Student: The target is O-acetyl-ADP-ribose deacetylase: MVDVTVTPEPVTELPDNTIFVFGSNKAGFHGGGAARYAHQHFGAEWGVGDGATGRCYAIDTMSGWEEMRAAVERFLAYAAEHPDLTFWVSRLGTGIAGYPVTEVASLFTHHGDNVVLPASFQTH

The starting binder is a nanobody: EVQLQESGGGLVQAGGSLRLSCAASGRTSSIAVMGWFRQAPGKEREFVAEIVLIGGTTYYADSVKGRFTISRDNAKNTVYLQMNSLKPEDTAVYYCAAEEDVPTDDAYWGQGTQVTVSS

Predicted structure:
Amino acid sequence: MVDVTVTPEPVTELPDNTIFVFGSNKAGFHGGGAARYAHQHFGAEWGVGDGATGRCYAIDTMSGWEEMRAAVERFLAYAAEHPDLTFWVSRLGTGIAGYPVTEVASLFTHHGDNVVLPASFQTH
Amino acid sequence: EVQLQESGGGLVQAGGSLRLSCAASGRTSSIAVMGWFRQAPGKEREFVAEIVLIGGTTYYADSVKGRFTISRDNAKNTVYLQMNSLKPEDTAVYYCAAEEDVPTDDAYWGQGTQVTVSS
Repeated sequence: MVDVTVTPEPVTELPDNTIFVFGSNKAGFHGGGAARYAHQHFGAEWGVGDGATGRCYAIDTMSGWEEMRAAVERFLAYAAEHPDLTFWVSRLGTGIAGYPVTEVASLFTHHGDNVVLPASFQTH
Repeated sequence: EVQLQESGGGLVQAGGSLRLSCAASGRTSSIAVMGWFRQAPGKEREFVAEIVLIGGTTYYADSVKGRFTISRDNAKNTVYLQMNSLKPEDTAVYYCAAEEDVPTDDAYWGQGTQVTVSS
């Protein structure tokens, strides 16, 4: 049973009107992890490393912290413009990108009601 | 569990070459991607190269394209980074990383190997 208050770990299916938000490299080479699954099952396009792509939204987590912060800001603005969609944010940035969970979570402290975070990002 | 062990680092003069190795052990059948990252003193870790194990597709950072080649040993769970035309700015600790063929964001890392390029 999918818990709509937190992003499932792992995400293996998407409800209607739901967008999978995943961590990507700049070039959109979706070769492993959540990116590979998004490419195989949710229509994420090979070669797209930032922005809307298929049933997904890619966030470049591999080009440095300031670039990642900017990418998350673009995502949050995009989500605010699409209140009819629900965005399921993965634990992006905490795997191969290597950032601490608390630092990545801090990028999402101010988000709209249509942005759902994984349990680990919702401390306190 | 997957363990990664780098080797091949060292001191080399500018213009020289080194070959790094990364051996994977443990639950290696689930590995989908392996790659190399590097971190110079005082800088953020940066992507260098990766190879998708099925199909062999490779991708390189612009700063190393044409000089570095990532490859895989067909008989073993080992990837290599051939580094040619080395520059002092390539000086860094080089880390091997792997991602599994599962829908998670988890990654495995080696301990790193030092590459020092003297001018």

Where do they meet?

Tutor: The site includes the target's glycine-rich loop around F29 and G31, a helix carrying A34, R36 and Y37, and loops bearing P10, W46, R91 and I96. Numbering runs sequentially along each chain, not by an antibody scheme. All structures and binding effects here are predictions, not experimental findings.

Student: I can only afford mutants that improve binding. Does E50T/V102L/P103F qualify?

Tutor: It doesn't; predicted binding goes down. Originally, E50 in CDR2 and V102 in CDR3 only graze the target, while the binder's P103 rests against target P10 and Y37. The mutant has no reliable placement, and the three mutations can't be judged separately.

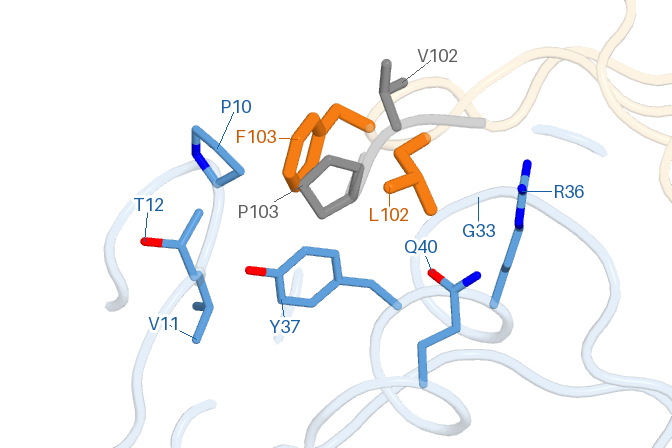
P103F and V102L near target P10, G33 and Y37, with old side chains gray, new ones orange and target residues blue. Only one of the repeated predictions is pictured each time, with dashes for its possible hydrogen bonds; some don't hold up in repeat predictions, and the text doesn't count them.

Student: How would you characterise the effect of D105W?

Tutor: Unfavourable: modelled binding suffers. D105 in CDR3 hydrogen-bonds to target S90 and the backbone of R91 and L92. Tryptophan is far bulkier and lacks the carboxylate, which may explain why no dependable pose emerges.

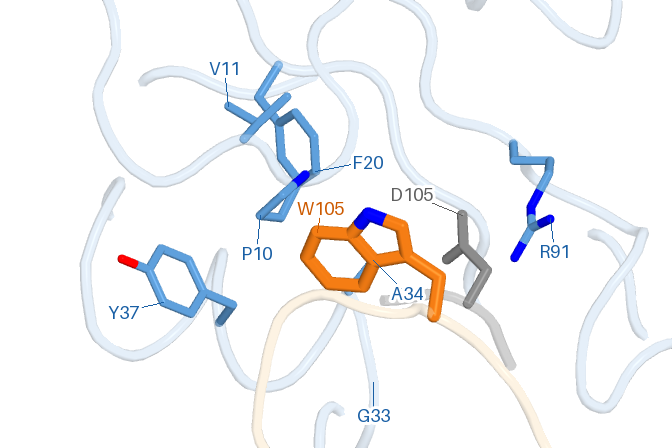
D105W near target F20, A34 and R91.

Student: Does P103L make the binder stickier?

Tutor: No, it is predicted to be less sticky. Proline's contacts with target P10 and Y37 give way to an uncertain pose. Leucine is also hydrophobic, so proline's compact shape or its restraint on the CDR3 backbone may be what counts.

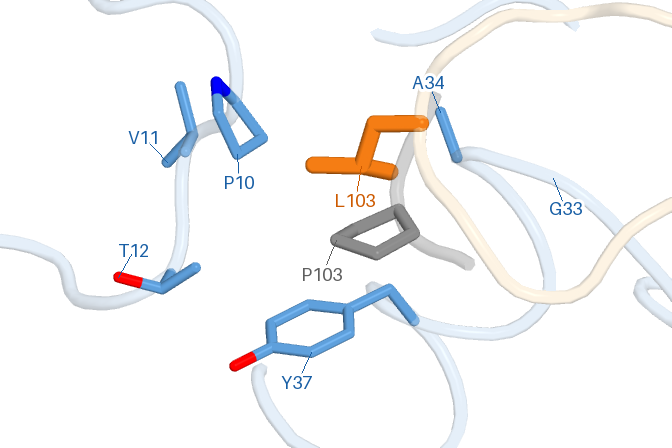
P103L near target P10 and Y37.

Student: Which binds more tightly, A107G or the running best?

Tutor: Neither; they look equivalent in the predictions. A107 in CDR3 lies against target G95 and I96, whereas glycine only brushes I96. The methyl group apparently adds little, and the starting design stays.

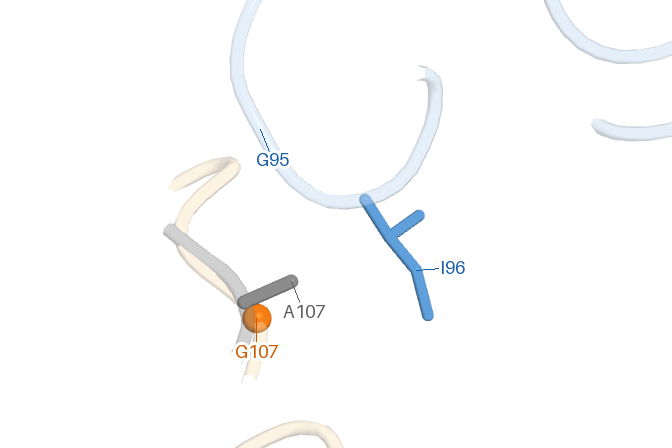
A107G beside target G95 and I96.

Student: After V33P/I54R/T104V, how well does it bind?

Tutor: Probably less well, by the predictions. V33 in CDR1 originally meets target G31, I54 in CDR2 grazes R36, and T104 in CDR3 shares a backbone hydrogen bond with A34. The mutant's placement is unresolved. Arginine might repel target R36, or proline distort CDR1, but neither is tested alone.

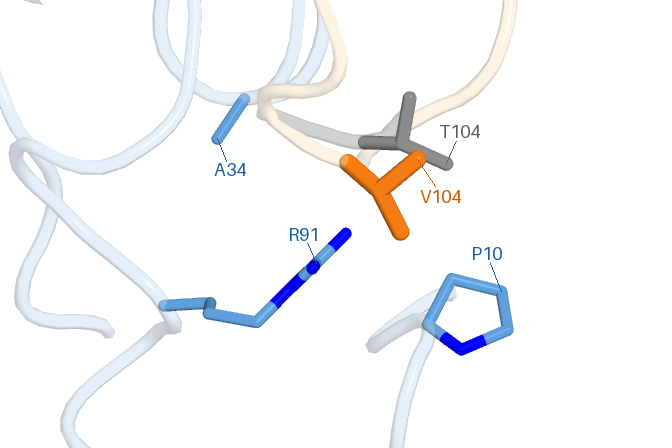
T104V near target P10, A34 and R91.

Student: Does V52D/D101Q/A107I weaken binding?

Tutor: Yes, it is predicted to, and no trustworthy pose remains. It puts a charge where the binder's V52 touches target G31, removes the charge D101 uses for a salt bridge with R36, and adds bulk beside G95 and I96. Any of these could contribute.

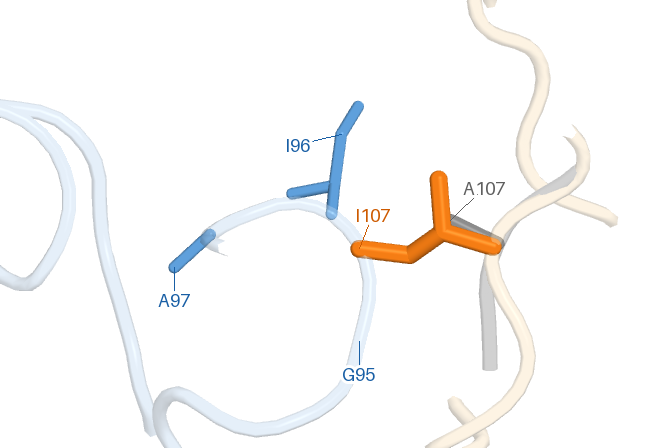
A107I near target G95, I96 and A97, with the mutant laid onto the earlier design's pose.

Student: Would E99G earn a place on a budget for improvements only?

Tutor: It wouldn't; computed binding falls. E99 in CDR3 lies against target G32 and I96, and the glycine mutant can't be placed with confidence. Deleting the side chain plausibly removes packing and loosens the loop.

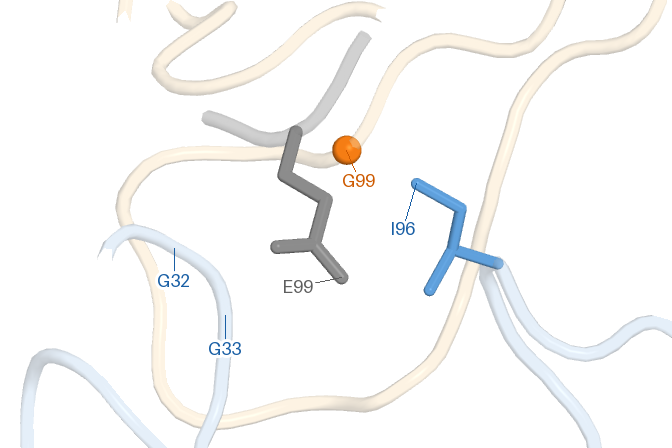
E99G near target G32, G33 and I96.

Student: What effect does A32E have?

Tutor: An unfavourable one: predicted binding suffers. A32 in CDR1 sits at the fringe of target G31, G32 and R36. Glutamate could in principle pair with that arginine, but no convincing pose results. Perhaps there is too little room for a long, charged side chain.

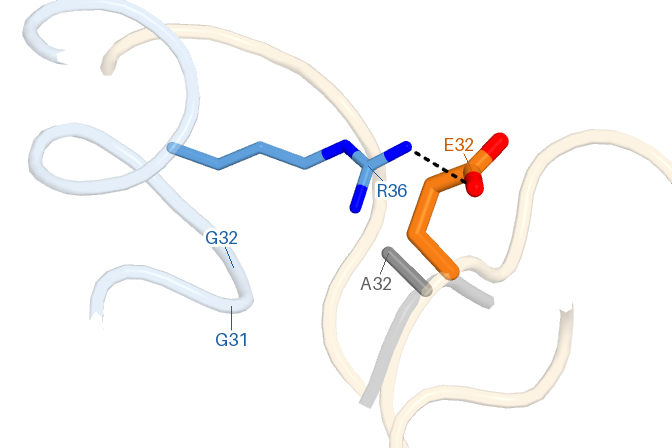
A32E near target G31, G32 and R36.

Student: Is the binder stickier with E99S?

Tutor: No, less sticky in the model, with its position again in doubt. Serine is less flexible than glycine, so the likelier common cause is losing glutamate's charge or its reach to target G32 and I96.

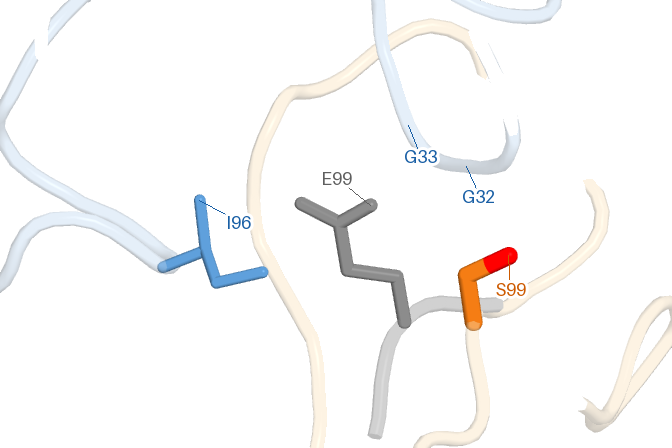
E99S near target G32, G33 and I96.

Student: Compare V102S with the running best. Which binds more tightly?

Tutor: V102S, by a large predicted margin, and it becomes the running best. Both valine and serine only skim target G33 and A34, so direct contact doesn't explain it.

Elsewhere, the binder's T57 gains contact with target F29, and T104 with P10. D105 gains a hydrogen bond to the A34 backbone and loses one to S90. T104 gives up its backbone bond to A34, and E44 its packing against W65. A small polar residue may let CDR3 settle differently.

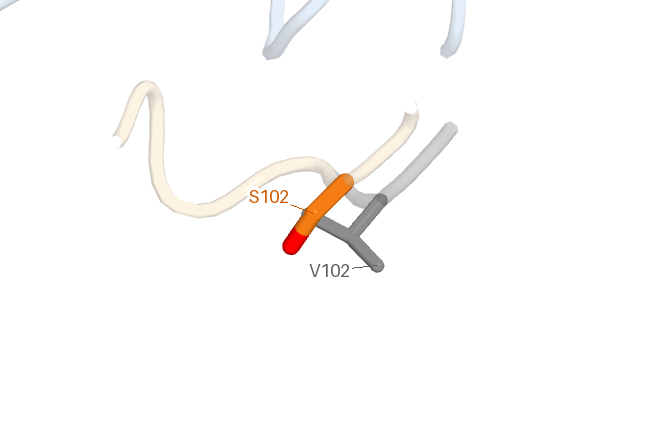
V102S, with no target residue close enough to be drawn.

Student: With A32E/D106E/A107I added, how well does it bind?

Tutor: Probably far less well; the prediction drops sharply and offers no credible pose. The mutant repeats the glutamate near target G31, lengthens D106, the CDR3 salt-bridge partner of target R91, and adds bulk beside G95 and I96. A32E is unfavourable alone in the starting design, but each mutation's share here is unknown.

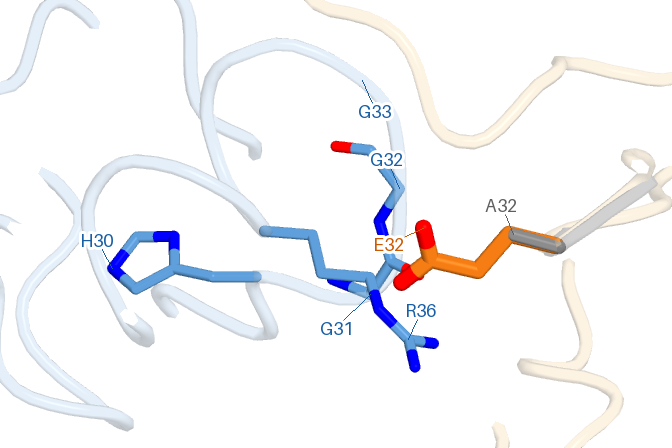
A32E near target G31, G32 and R36, with the mutant laid onto the earlier design's pose.

Student: Does P103S weaken binding?

Tutor: Yes, in the predictions it does. Serine keeps the contact with target Y37 and hydrogen-bonds to the V11 backbone, but leaves P10. CDR1 and E44 gain contacts, while the binder's F47, E50 and T57 lose theirs with target M62, N25 and W46. As with leucine, proline's shape or rigidity seems to be missed.

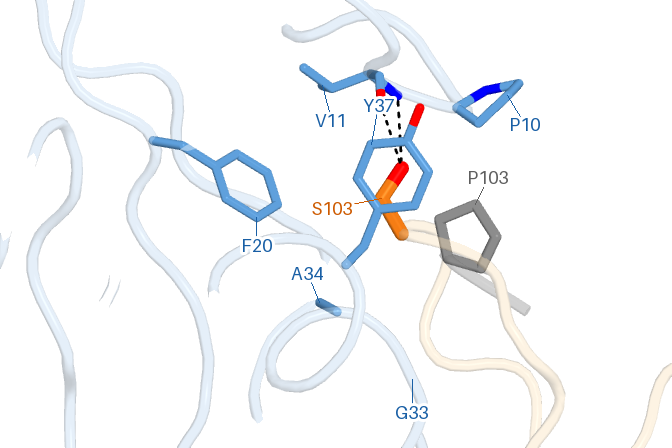
P103S near target P10, V11 and Y37.

Student: Does V52I qualify for my budget?

Tutor: It qualifies; predicted binding goes up, and it joins V102S in the running best. Valine at this CDR2 position reaches only target G31, while isoleucine also meets F29 and W46. One extra carbon seems to fill space against those aromatic rings, although the binder's T57 loses contact with W46.

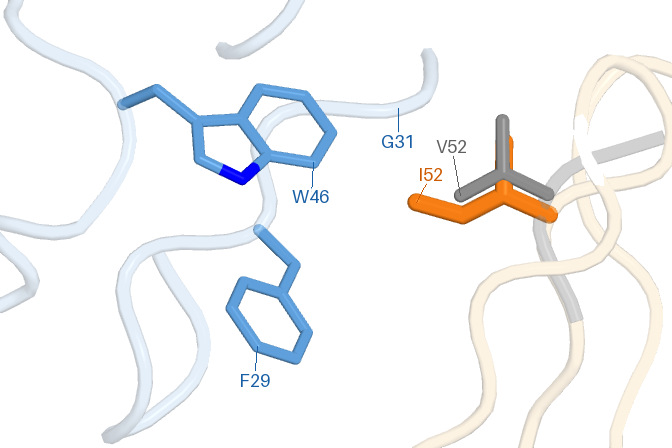
V52I beside target F29, G31 and W46.

Student: How would you characterise T57I/E100D/D101I?

Tutor: Favourable: modelled binding improves, and all three carry forward. In CDR2, I57 keeps threonine's contact with target F29 and regains W46, a natural fit for a hydrophobic side chain. In CDR3, D100 preserves the backbone hydrogen bond to G33, and I101 still leans on R36 without the salt bridge. The binder's E99 loses a contact with G33. No single mutation can take the credit, but that salt bridge is evidently dispensable in this combination.

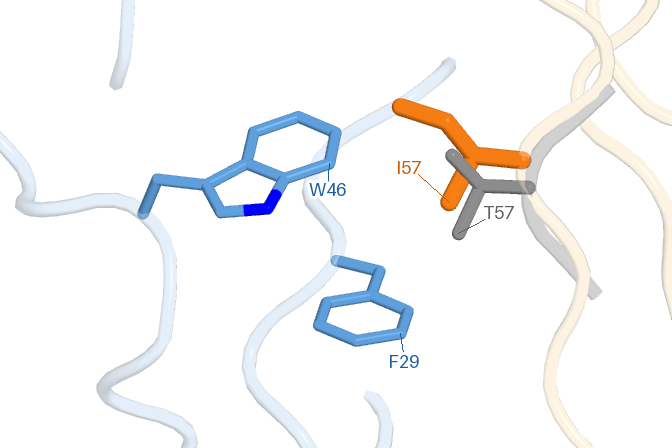
T57I beside target F29 and W46.

Student: Does A107M make it stickier?

Tutor: No, it is predicted to be far less sticky. Methionine touches target G95 and I96 just as alanine does, but the binder's A97 and W109 lose I96, and its R45 loses a hydrogen bond to the G98 backbone. The longer side chain probably wedges this loop away, which fits glycine being tolerated here.

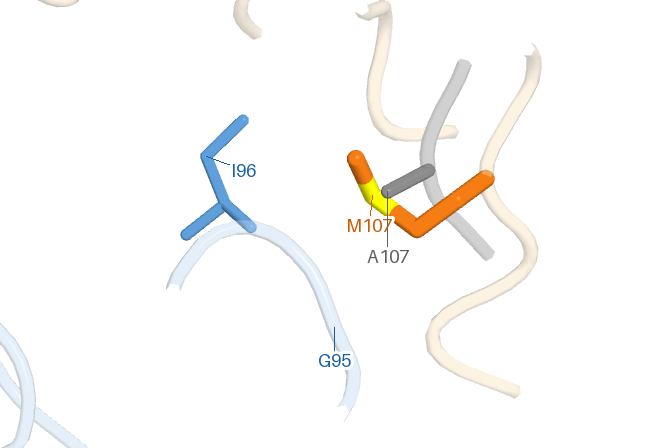
A107M beside target G95 and I96.

Student: Which design comes out best overall?

Tutor: The one with V52I/T57I/E100D/D101I/V102S. Its predicted binding is far better than the start's, and its modelled interface is confident: EVQLQESGGGLVQAGGSLRLSCAASGRTSSIAVMGWFRQAPGKEREFVAEIILIGGITYYADSVKGRFTISRDNAKNTVYLQMNSLKPEDTAVYYCAAEDISPTDDAYWGQGTQVTVSS

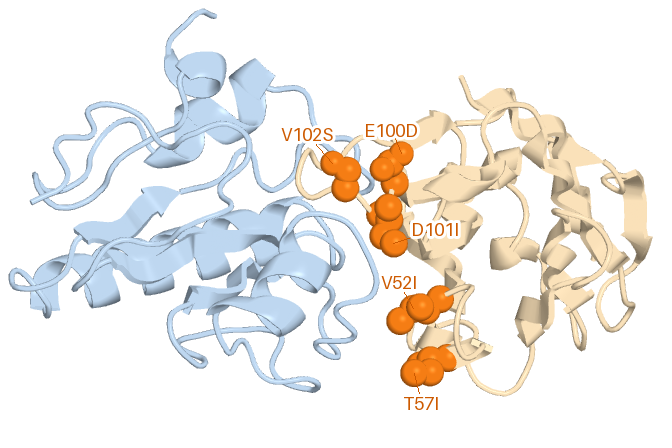
The whole final complex, with the target pale blue, the binder pale orange and side chains that differ from the start as orange spheres.

Student: So what does this target want from a binder?

Tutor: The predictions favor hydrophobic cover for target F29 and W46, supplied by isoleucines at binder positions 52 and 57, with Y59 also on F29. Target I96 is surrounded by the binder's F37, A97, E99, A107 and W109. There, the predictions favor keeping glutamate at 99 and alanine or glycine at 107.

Along CDR3, they favor serine at 102, proline at 103 against target P10 and Y37, and aspartate at 105 for hydrogen bonding to the target's backbone. Position 100 binds target G33 through its own backbone, and 101 can meet R36 without a charge. Avoid bulk at 105 and 107, glutamate at 32, a shortened side chain at 99, and replacing P103.